# Fitting a minibinder to a glutamine amidotransferase

Let's begin with the surface the binder covered. On the target, a type 1 glutamine amidotransferase from Hydrogenophaga, it consisted of a beta strand flanked by helices and loops, largely hydrophobic with some charged residues mixed in.

Here is the target sequence: AVLGGAWSANDDRPTLRQAEALILEADALGIPVIGHCLGGQLMARAFGGRVERLPKPEVGWWPITRTDSLAAREWLGEAEQATVYQWHQDNFVELPPGAELLASSSTCAHQAFALRQHLAMQFHIEITPAKIELWMEEPGHAYPVNVLLHRDSVQDPASMHAATQRHQSGSQAMADRIYRVWRSRWPG

And here is the 64-residue starting binder: MEEEKFERLNPLISDKRLGLLLVDDEDDANEFIERIAERLGVDPDDVEMIPVDEVSFILIRDKS

Co-folded model of the target and the binder:
């Protein structure tokens, strides 16, 4: 996996700045944008927020706690907590002007924000068990070391396999809700 | 980013309802497109993936 290891939203890469420009164009046209992980971080940058590396990575299935706002209930549902899949160390540590925080985790204060018609998430509702296996097996990234160094925020492979069996259905239901809310905002 | 990608977002050209979804995963493009199209009740042919480095922009059109 290349998450957090090879590319960061802050990297000096013209294509990342072009991605931000596309996000701004979508916003100007009233097209709702939803972003996951790096995509959410690019949204935060595009809209005037700030992305930085957190002190420790967050990897595996971890709880997030929803804020009590109407936006958070609409996007994330009524349940106060949900278990979602994480694979990151960077985060949108400063939200864009006007953004509303929707969720937090113990490792990461800013798990999701809403702005106008858009939603940015640090977590991966799009994840599949096959992708999780691919990410754990990808050579050259820091996961094996981080399992040893950050046990309170990085799940080992056995725990991750078990947690995937327990939580993937709930995560898919959350994805269905979020994508349904997103589609309801498409213009026209 | 190519100028053509910005034109794809122009509502006057597309004449369709549009949403833009950003994901970290280019390797699963066809499989992801099929899944998201099924979840949204749209034709997979109305879903376009535009890769930009490590982020894929999924442009989804609803022809009604």
């Amino acid at each position: 996996a290349v998450l957090g290891g090879a590319w960061s939203a802050n990297d000096d890469r013209p294509t990342l700045r072009q991605a931000e420009a596309l996000i701004l164009e979508a916003d100007a046209l009233g097209i709702p944008v939803i972003g996951h992980c790096l995509g959410g971080q690019l949204m935060a940058r595009a809209f005037g927020g700030r992305v930085e590396r957190l002190p420790k990575p967050e990897v595996g299935w971890w709880p997030i706690t929803r804020t009590d706002s109407l936006a958070a209930r609409e996007w994330l549902g009524e349940a106060e907590q949900a278990t979602v899949y994480q694979w990151h160390q960077d985060n949108f540590v400063e939200l864009p002007p006007g953004a509303e925080l929707l969720a937090s985790s113990s490792t990461c204060a800013h798990q999701a924000f809403a702005l106008r018609q858009h939603l940015a998430m640090q977590f991966h509702i799009e994840i599949t068990p096959a992708k999780i296996e691919l990410w754990m097996e990808e050579p050259g990234h820091a996961y094996p070391v981080n399992v040893l160094l950050h046990r309170d925020s990085v799940q080992d492979p056995a725990s991750m396999h078990a947690a995937t069996q327990r939580h993937q259905s709930g995560s898919q239901a959350m994805a269905d809700r979020i994508y349904r809310v997103w589609r309801s905002r498409w213009p026209g | 980013m190519e100028e053509e990608k910005f034109e794809r977002l122009n509502p006057l050209i597309s004449d369709k309802r549009l949403g833009l979804l950003l994901v970290d995963d280019e390797d699963d493009a066809n499989e992801f497109i099929e899944r998201i199209a099924e979840r949204l009740g749209v034709d997979p042919d109305d879903v376009e993936m535009i890769p930009v480095d490590e982020v894929s922009f999924i442009l989804i059109r609803d022809k009604s």

The binder's first strand paired with target P32, I34 and H36 through backbone hydrogen bonds, while its two helices rested against target helices. A script chose the mutations, always in the binder, and each mutant was built on the running best and compared with it. All the structures and effects you'll meet were predicted by models, and none was checked by experiment.

## 1. G19->D

Binder G19, in the first strand, only grazed target I31, P32, W182 and W186. Aspartate there was predicted to weaken binding. The mutant could not be placed reliably on the target, so we can only infer that a charged side chain suited this hydrophobic spot poorly.

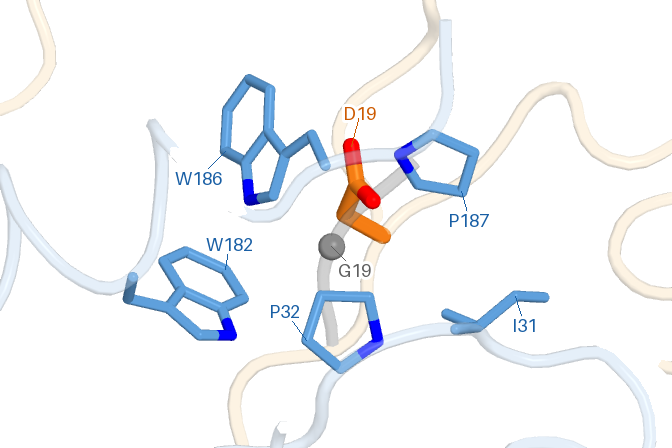
G19->D, with the old residue gray, the new one orange, and target I31, P32, W182 and W186 blue. Dashes in these pictures mark polar contacts in a single prediction; the text counts only contacts that most of the models share.

## 2. D24->W and F57->A

Binder D24 hydrogen-bonded to the backbone of target L38, and binder F57 lay against target A19, L22 and I23. The pair of mutations was predicted to be neutral and was set aside. The tryptophan reached target V2, C37, L38 and H124, while the alanine merely brushed target L22. Perhaps a gain offset a loss.

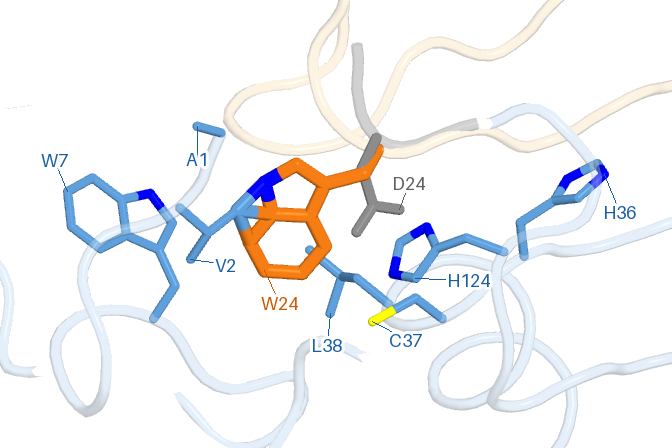
D24->W beside target V2, C37, L38 and H124.

## 3. F6->L and D62->W

In the first helix, binder F6 touched target A21 and L22; binder loop residue D62 made a salt bridge with target R183 and touched W186. Predicted affinity hardly moved, so the starting design stayed. The leucine only skimmed target E25, and the tryptophan lay against target R183 and W186, possibly making up for the lost contacts.

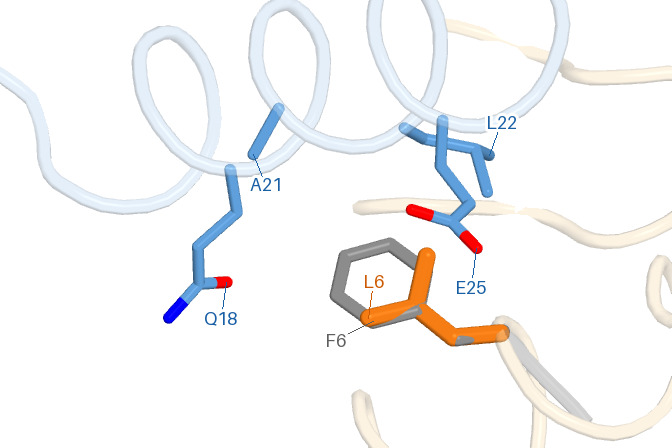
F6->L near target Q18, A21, L22 and E25.

## 4. V55->I

Binder V55, in the third strand, sat against target L38 and L42. Isoleucine was predicted to be beneficial, and this mutant became the running best. The new side chain kept only the L38 contact, while binder L18 and L40 picked up target W186 and W182, respectively. The extra carbon may have adjusted the overall fit, though its own contacts don't explain the gain.

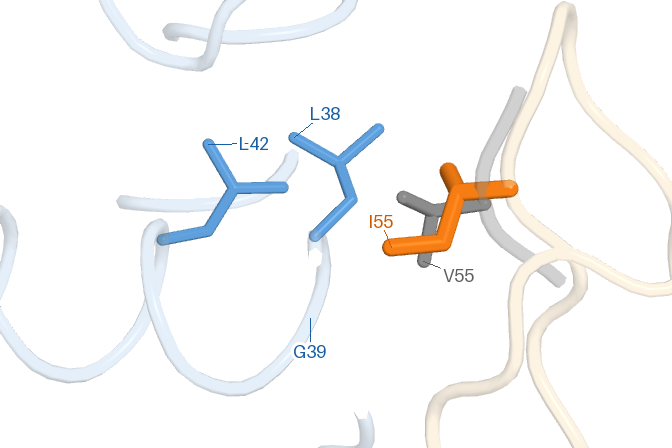
V55->I beside target L38, G39 and L42.

## 5. S14->R and P51->N

Neither binder S14, in the first helix, nor P51, in the second strand, had a stable target contact. With both mutated, predicted affinity increased greatly, giving a new running best. The arginine formed a salt bridge with target E25, and its helix gained contacts with target P14, T15 and A26. The asparagine found no steady partner. Anchoring of the helix is a plausible reason, but neither mutation was tried alone.

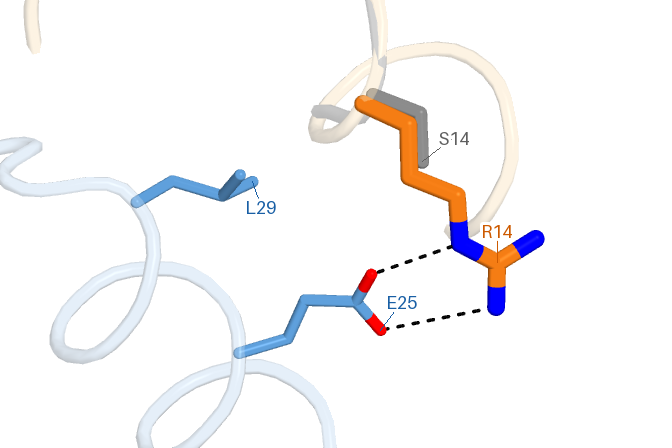
S14->R with target E25 and L29.

## 6. G19->I, L20->I, D27->V and V42->L

Next to the lightly engaged G19, binder L20 touched target L22 and V33 and paired its backbone with P32 and I34. In the binder's loops, D27 grazed target L134 and V42 touched target W186. The combination was predicted to be strongly deleterious. Position 27 lost contact and position 42 kept its partner. Notice, though, that the backbone pairing passed to binder I19, while binder I20 faced target Y179 and W182. The strand apparently slipped by one residue, a likely source of the penalty.

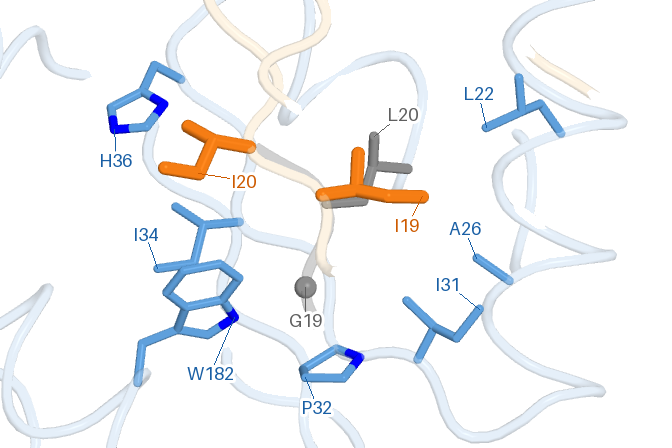
L20->I and G19->I among target L22, I31, P32, I34 and W182.

## 7. F6->L and D27->E

By now binder F6 rested on target T15, Q18 and A19, while binder D27 still grazed target L134. Predicted affinity decreased sharply. The glutamate settled against L134, but the leucine missed A19. F6->L had been tolerated in mutant 3, so either the ring mattered more in this setting or the glutamate carried a cost.

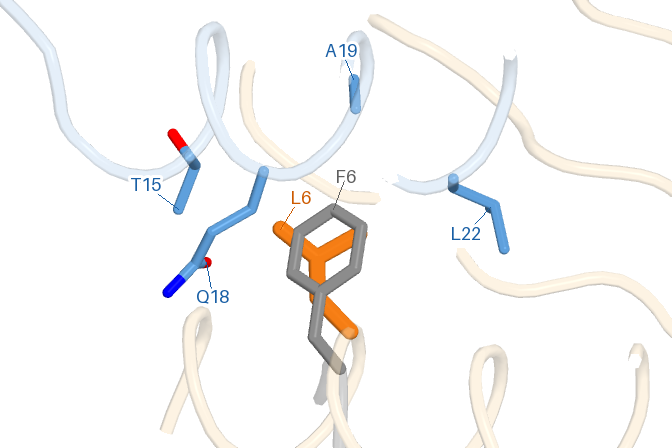
F6->L beside target T15, Q18, A19 and L22.

## 8. L20->F and R39->D

Binder L20 lay against target L22 and V33. In the second helix, binder R39 formed a salt bridge with target D176, hydrogen-bonded to Q172 and touched A175 and Y179. These mutations were predicted to weaken binding greatly. The phenylalanine preserved the strand pairing and added target I23, but the aspartate lost the arginine's interactions and put a negative charge near D176. Repulsion probably contributed.

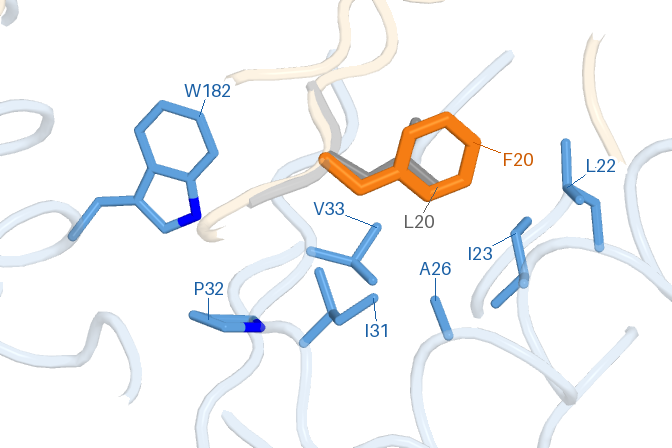
L20->F among target L22, I23, P32 and V33.

## 9. L22->F and L40->K

Binder L22 paired with target I34 and H36 and touched I23 and G39. Binder L40 nestled among target Y179, W182 and W186, its backbone bonded to R183. Predicted affinity decreased steeply, and no reliable pose emerged. A bulky ring in the paired strand, a charge in the aromatic patch, or both could have been responsible.

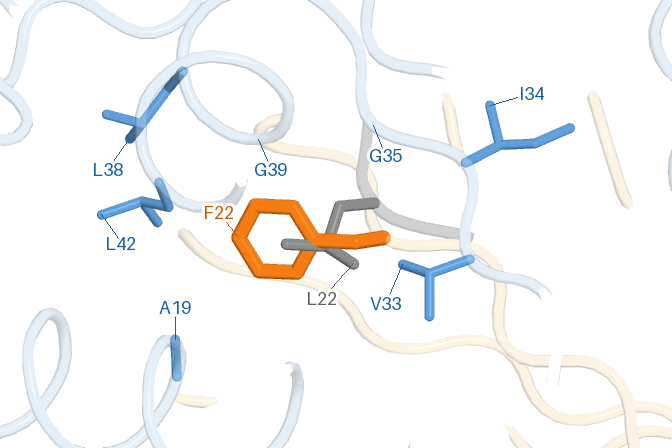
L22->F near target V33, I34, G35 and G39.

## 10. D24->L and V42->E

Binder D24 now touched target H124 and W135, with a backbone bond to K131, and binder V42 touched target W186. The mutations were predicted to be neutral and were not kept. Both positions held those contacts; the leucine added target C37 and L38, and the glutamate a salt bridge with target R183. Binder G41, however, lost its backbone bond to R183, perhaps cancelling any benefit.

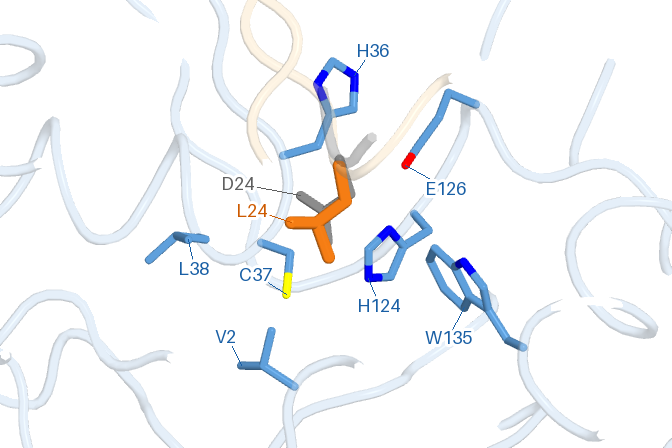
D24->L with target C37, L38, H124 and W135.

## 11. R39->Y

Recall that binder R39 engaged target Q172, A175, D176 and Y179. Tyrosine left predicted affinity about the same, and the running best stood. The ring lay against A175, D176 and Y179, while binder F32 and R35 gained contacts with target E126. Packing could apparently stand in for the salt bridge.

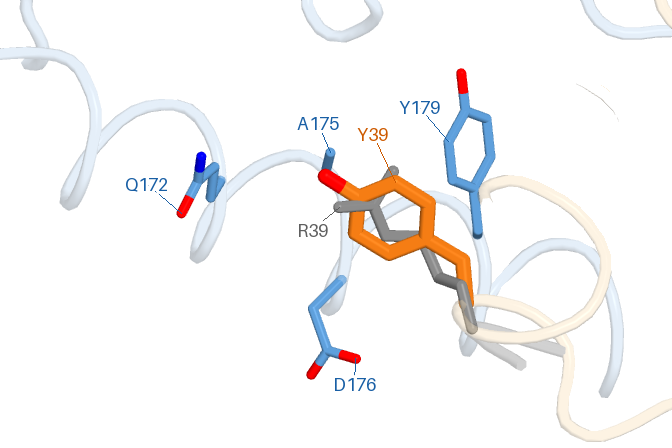
R39->Y beside target Q172, A175, D176 and Y179.

## 12. G19->Y and F57->Q

Binder G19 sat lightly against target I31, P32, W182 and W186, and binder F57 covered target A19 and L22. This pair was predicted to be highly deleterious, with no trustworthy pose. Every replacement of the glycine had now accompanied a predicted loss, suggesting little room for a side chain, although removing the phenylalanine may also have hurt.

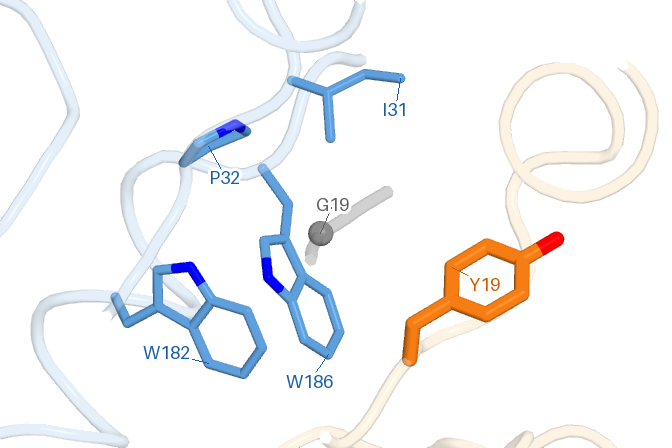
G19->Y, laid onto the earlier design's pose, with target I31, P32, W182 and W186.

## 13. P17 to D62: R17->P, L18->D, R39->Y and D62->R

Binder R17, in a loop, grazed target I31 and P187, and binder L18 touched target W186 and P187. Binder R39 still bridged to target D176, while binder D62 no longer had a steady partner. Together, the mutations were predicted to strengthen binding, and all four entered the running best.

The proline rested on target I31, the aspartate kept W186, and the tyrosine packed as in mutant 11. The new arginine touched target W186 and hydrogen-bonded to the backbone of P187, despite lying near positively charged R183. Because R39->Y alone had been neutral, the gain presumably needed at least one of the others.

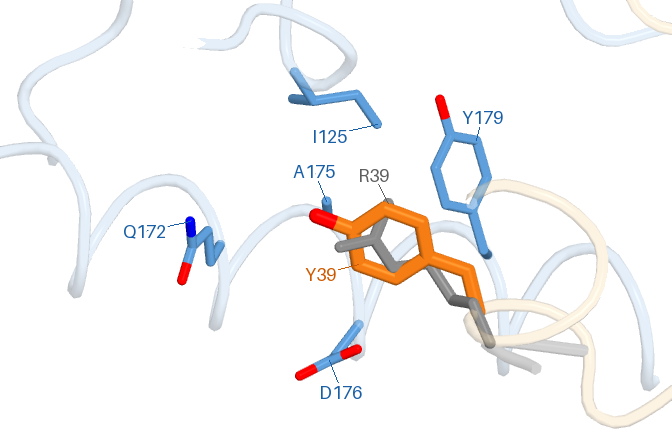
R39->Y with target I125, Q172, A175, D176 and Y179.

## 14. L9->R and L20->M

Binder L9, in the first helix, touched target L22, and binder L20 touched target V33 from the paired strand. Predicted affinity decreased. The methionine kept the pairing and added target L22 and I23, while the arginine turned to target E25 and L29. The helix lost contacts with target P14, T15 and Q18, so its displacement may have outweighed the extra packing.

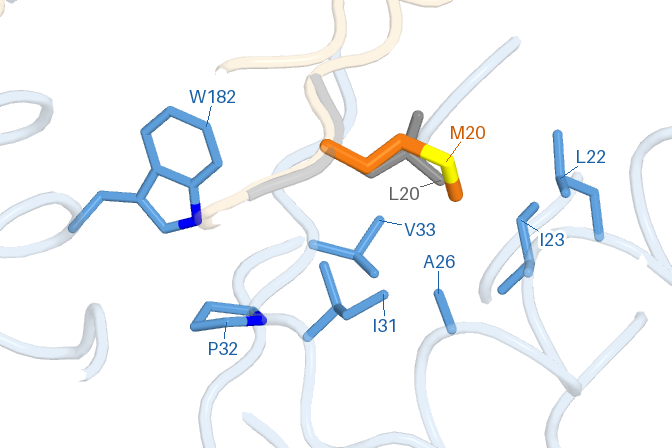
L20->M among target L22, I23, P32 and V33.

## 15. I13->T and G41->L

Binder I13 leaned on target L22, E25 and A26, and the backbone of binder G41, in a loop, bonded to target R183. The pair was predicted to be deleterious. The threonine touched only target L29, the leucine scarcely reached R183, and binder R14 lost its salt bridge. Both the first helix and the loop seem to have loosened their hold.

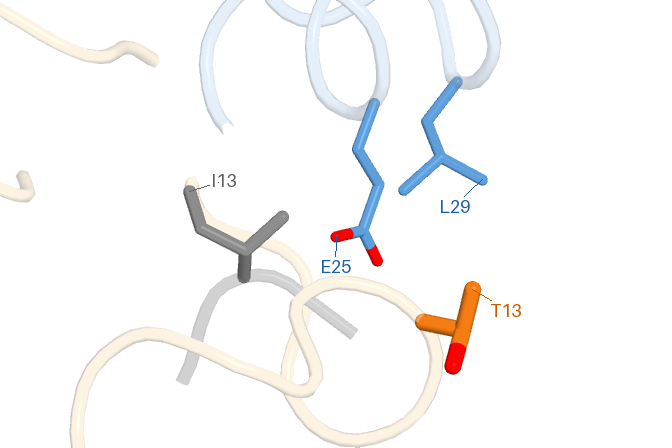
I13->T near target E25 and L29, with the old binder laid onto the new pose.

## 16. L21->M

Binder L21, in the paired strand, sat among target I34, H36, Y179 and W182. Methionine was predicted to be neutral, so leucine stayed. The same partners remained in contact, suggesting that this pocket accepted either hydrophobic side chain.

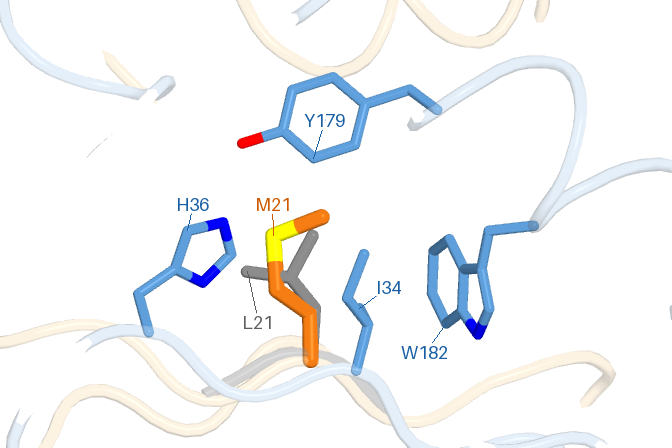
L21->M among target I34, H36, Y179 and W182.

## 17. F6->W, P17->G, L21->K and R62->K

Binder F6 touched target T15, Q18, A19 and L22, and binder L21 filled the pocket we just visited. Binder P17 met target I31, and binder R62 met target W186 and P187. The mutations were predicted to weaken binding substantially. The tryptophan hydrogen-bonded to Q18 but lost T15, and positions 17 and 62 kept only glancing contacts. Binder K21 gained a salt bridge with target E126 and a hydrogen bond to Y179, yet placing its charge among hydrophobic residues may have cost more.

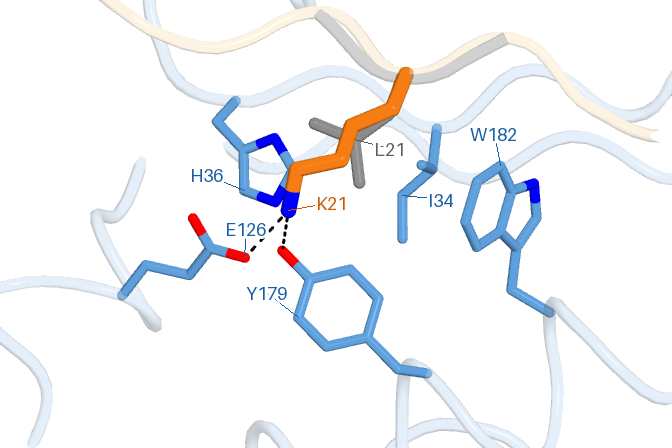
L21->K with target I34, H36, E126, Y179 and W182.

## 18. E3->S, F6->Q, P17->M and R62->Y

Binder E3 touched target P14, while binder F6, P17 and R62 had the partners just described. This mutant showed a large decrease in predicted affinity. The serine lost contact, and the glutamine retained only target Q18. The methionine kept target I31; the tyrosine kept target W186 but not the bond to P187. Reduced packing along the first helix was a likely contributor.

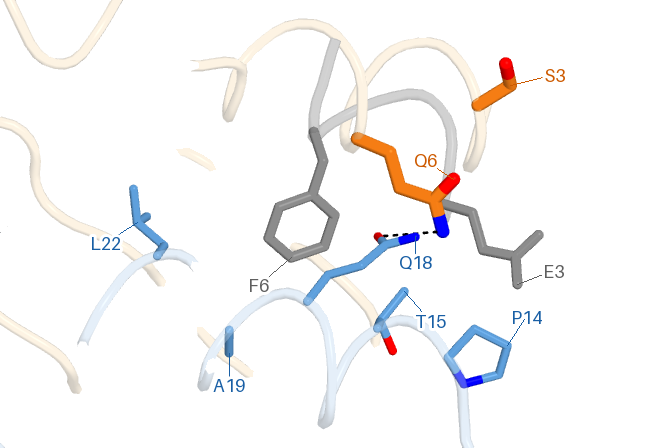
F6->Q and E3->S beside target P14, T15, Q18, A19 and L22.

## What this target wants from a binder

The overall best was mutant 13, which carried S14->R, R17->P, L18->D, R39->Y, P51->N, V55->I and D62->R. Its interface was modelled with confidence, and its predicted affinity was far above that of the starting design.

Here is its sequence: MEEEKFERLNPLIRDKPDGLLLVDDEDDANEFIERIAEYLGVDPDDVEMINVDEISFILIRRKS

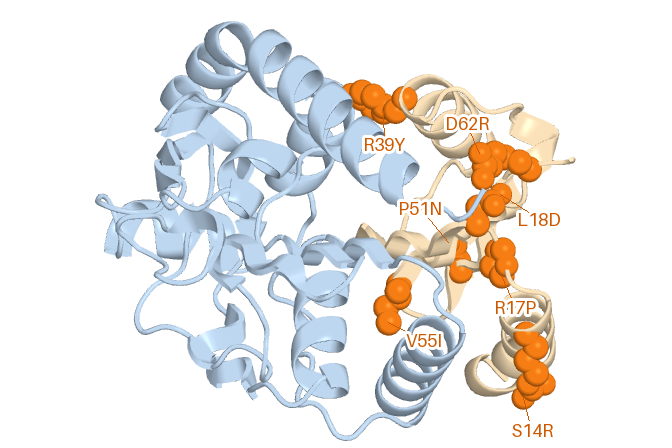
The whole final complex, with the target pale blue, the binder pale orange and side chains that differ from the start as orange spheres.

So what should you take away? The predictions favored a binder strand paired in register with target P32, I34 and H36, with glycine at position 19 and leucines at 20 to 22, although methionine also served at 21. Around it, they favored hydrophobic packing: binder F6, L9 and I13 along the target helix bearing L22, isoleucine at 55, and binder I36, L40 and I60 on the aromatic patch of target Y179, W182 and W186.

Binder R14 opposite target E25 belonged to the largest predicted gain, and position 39 accepted arginine or tyrosine. Judging mostly from combined mutations, the predictions disfavored a side chain at 19, extra bulk at 22, lysine at 21 or 40, an acid facing target D176, and polar replacements on the first helix's hydrophobic face.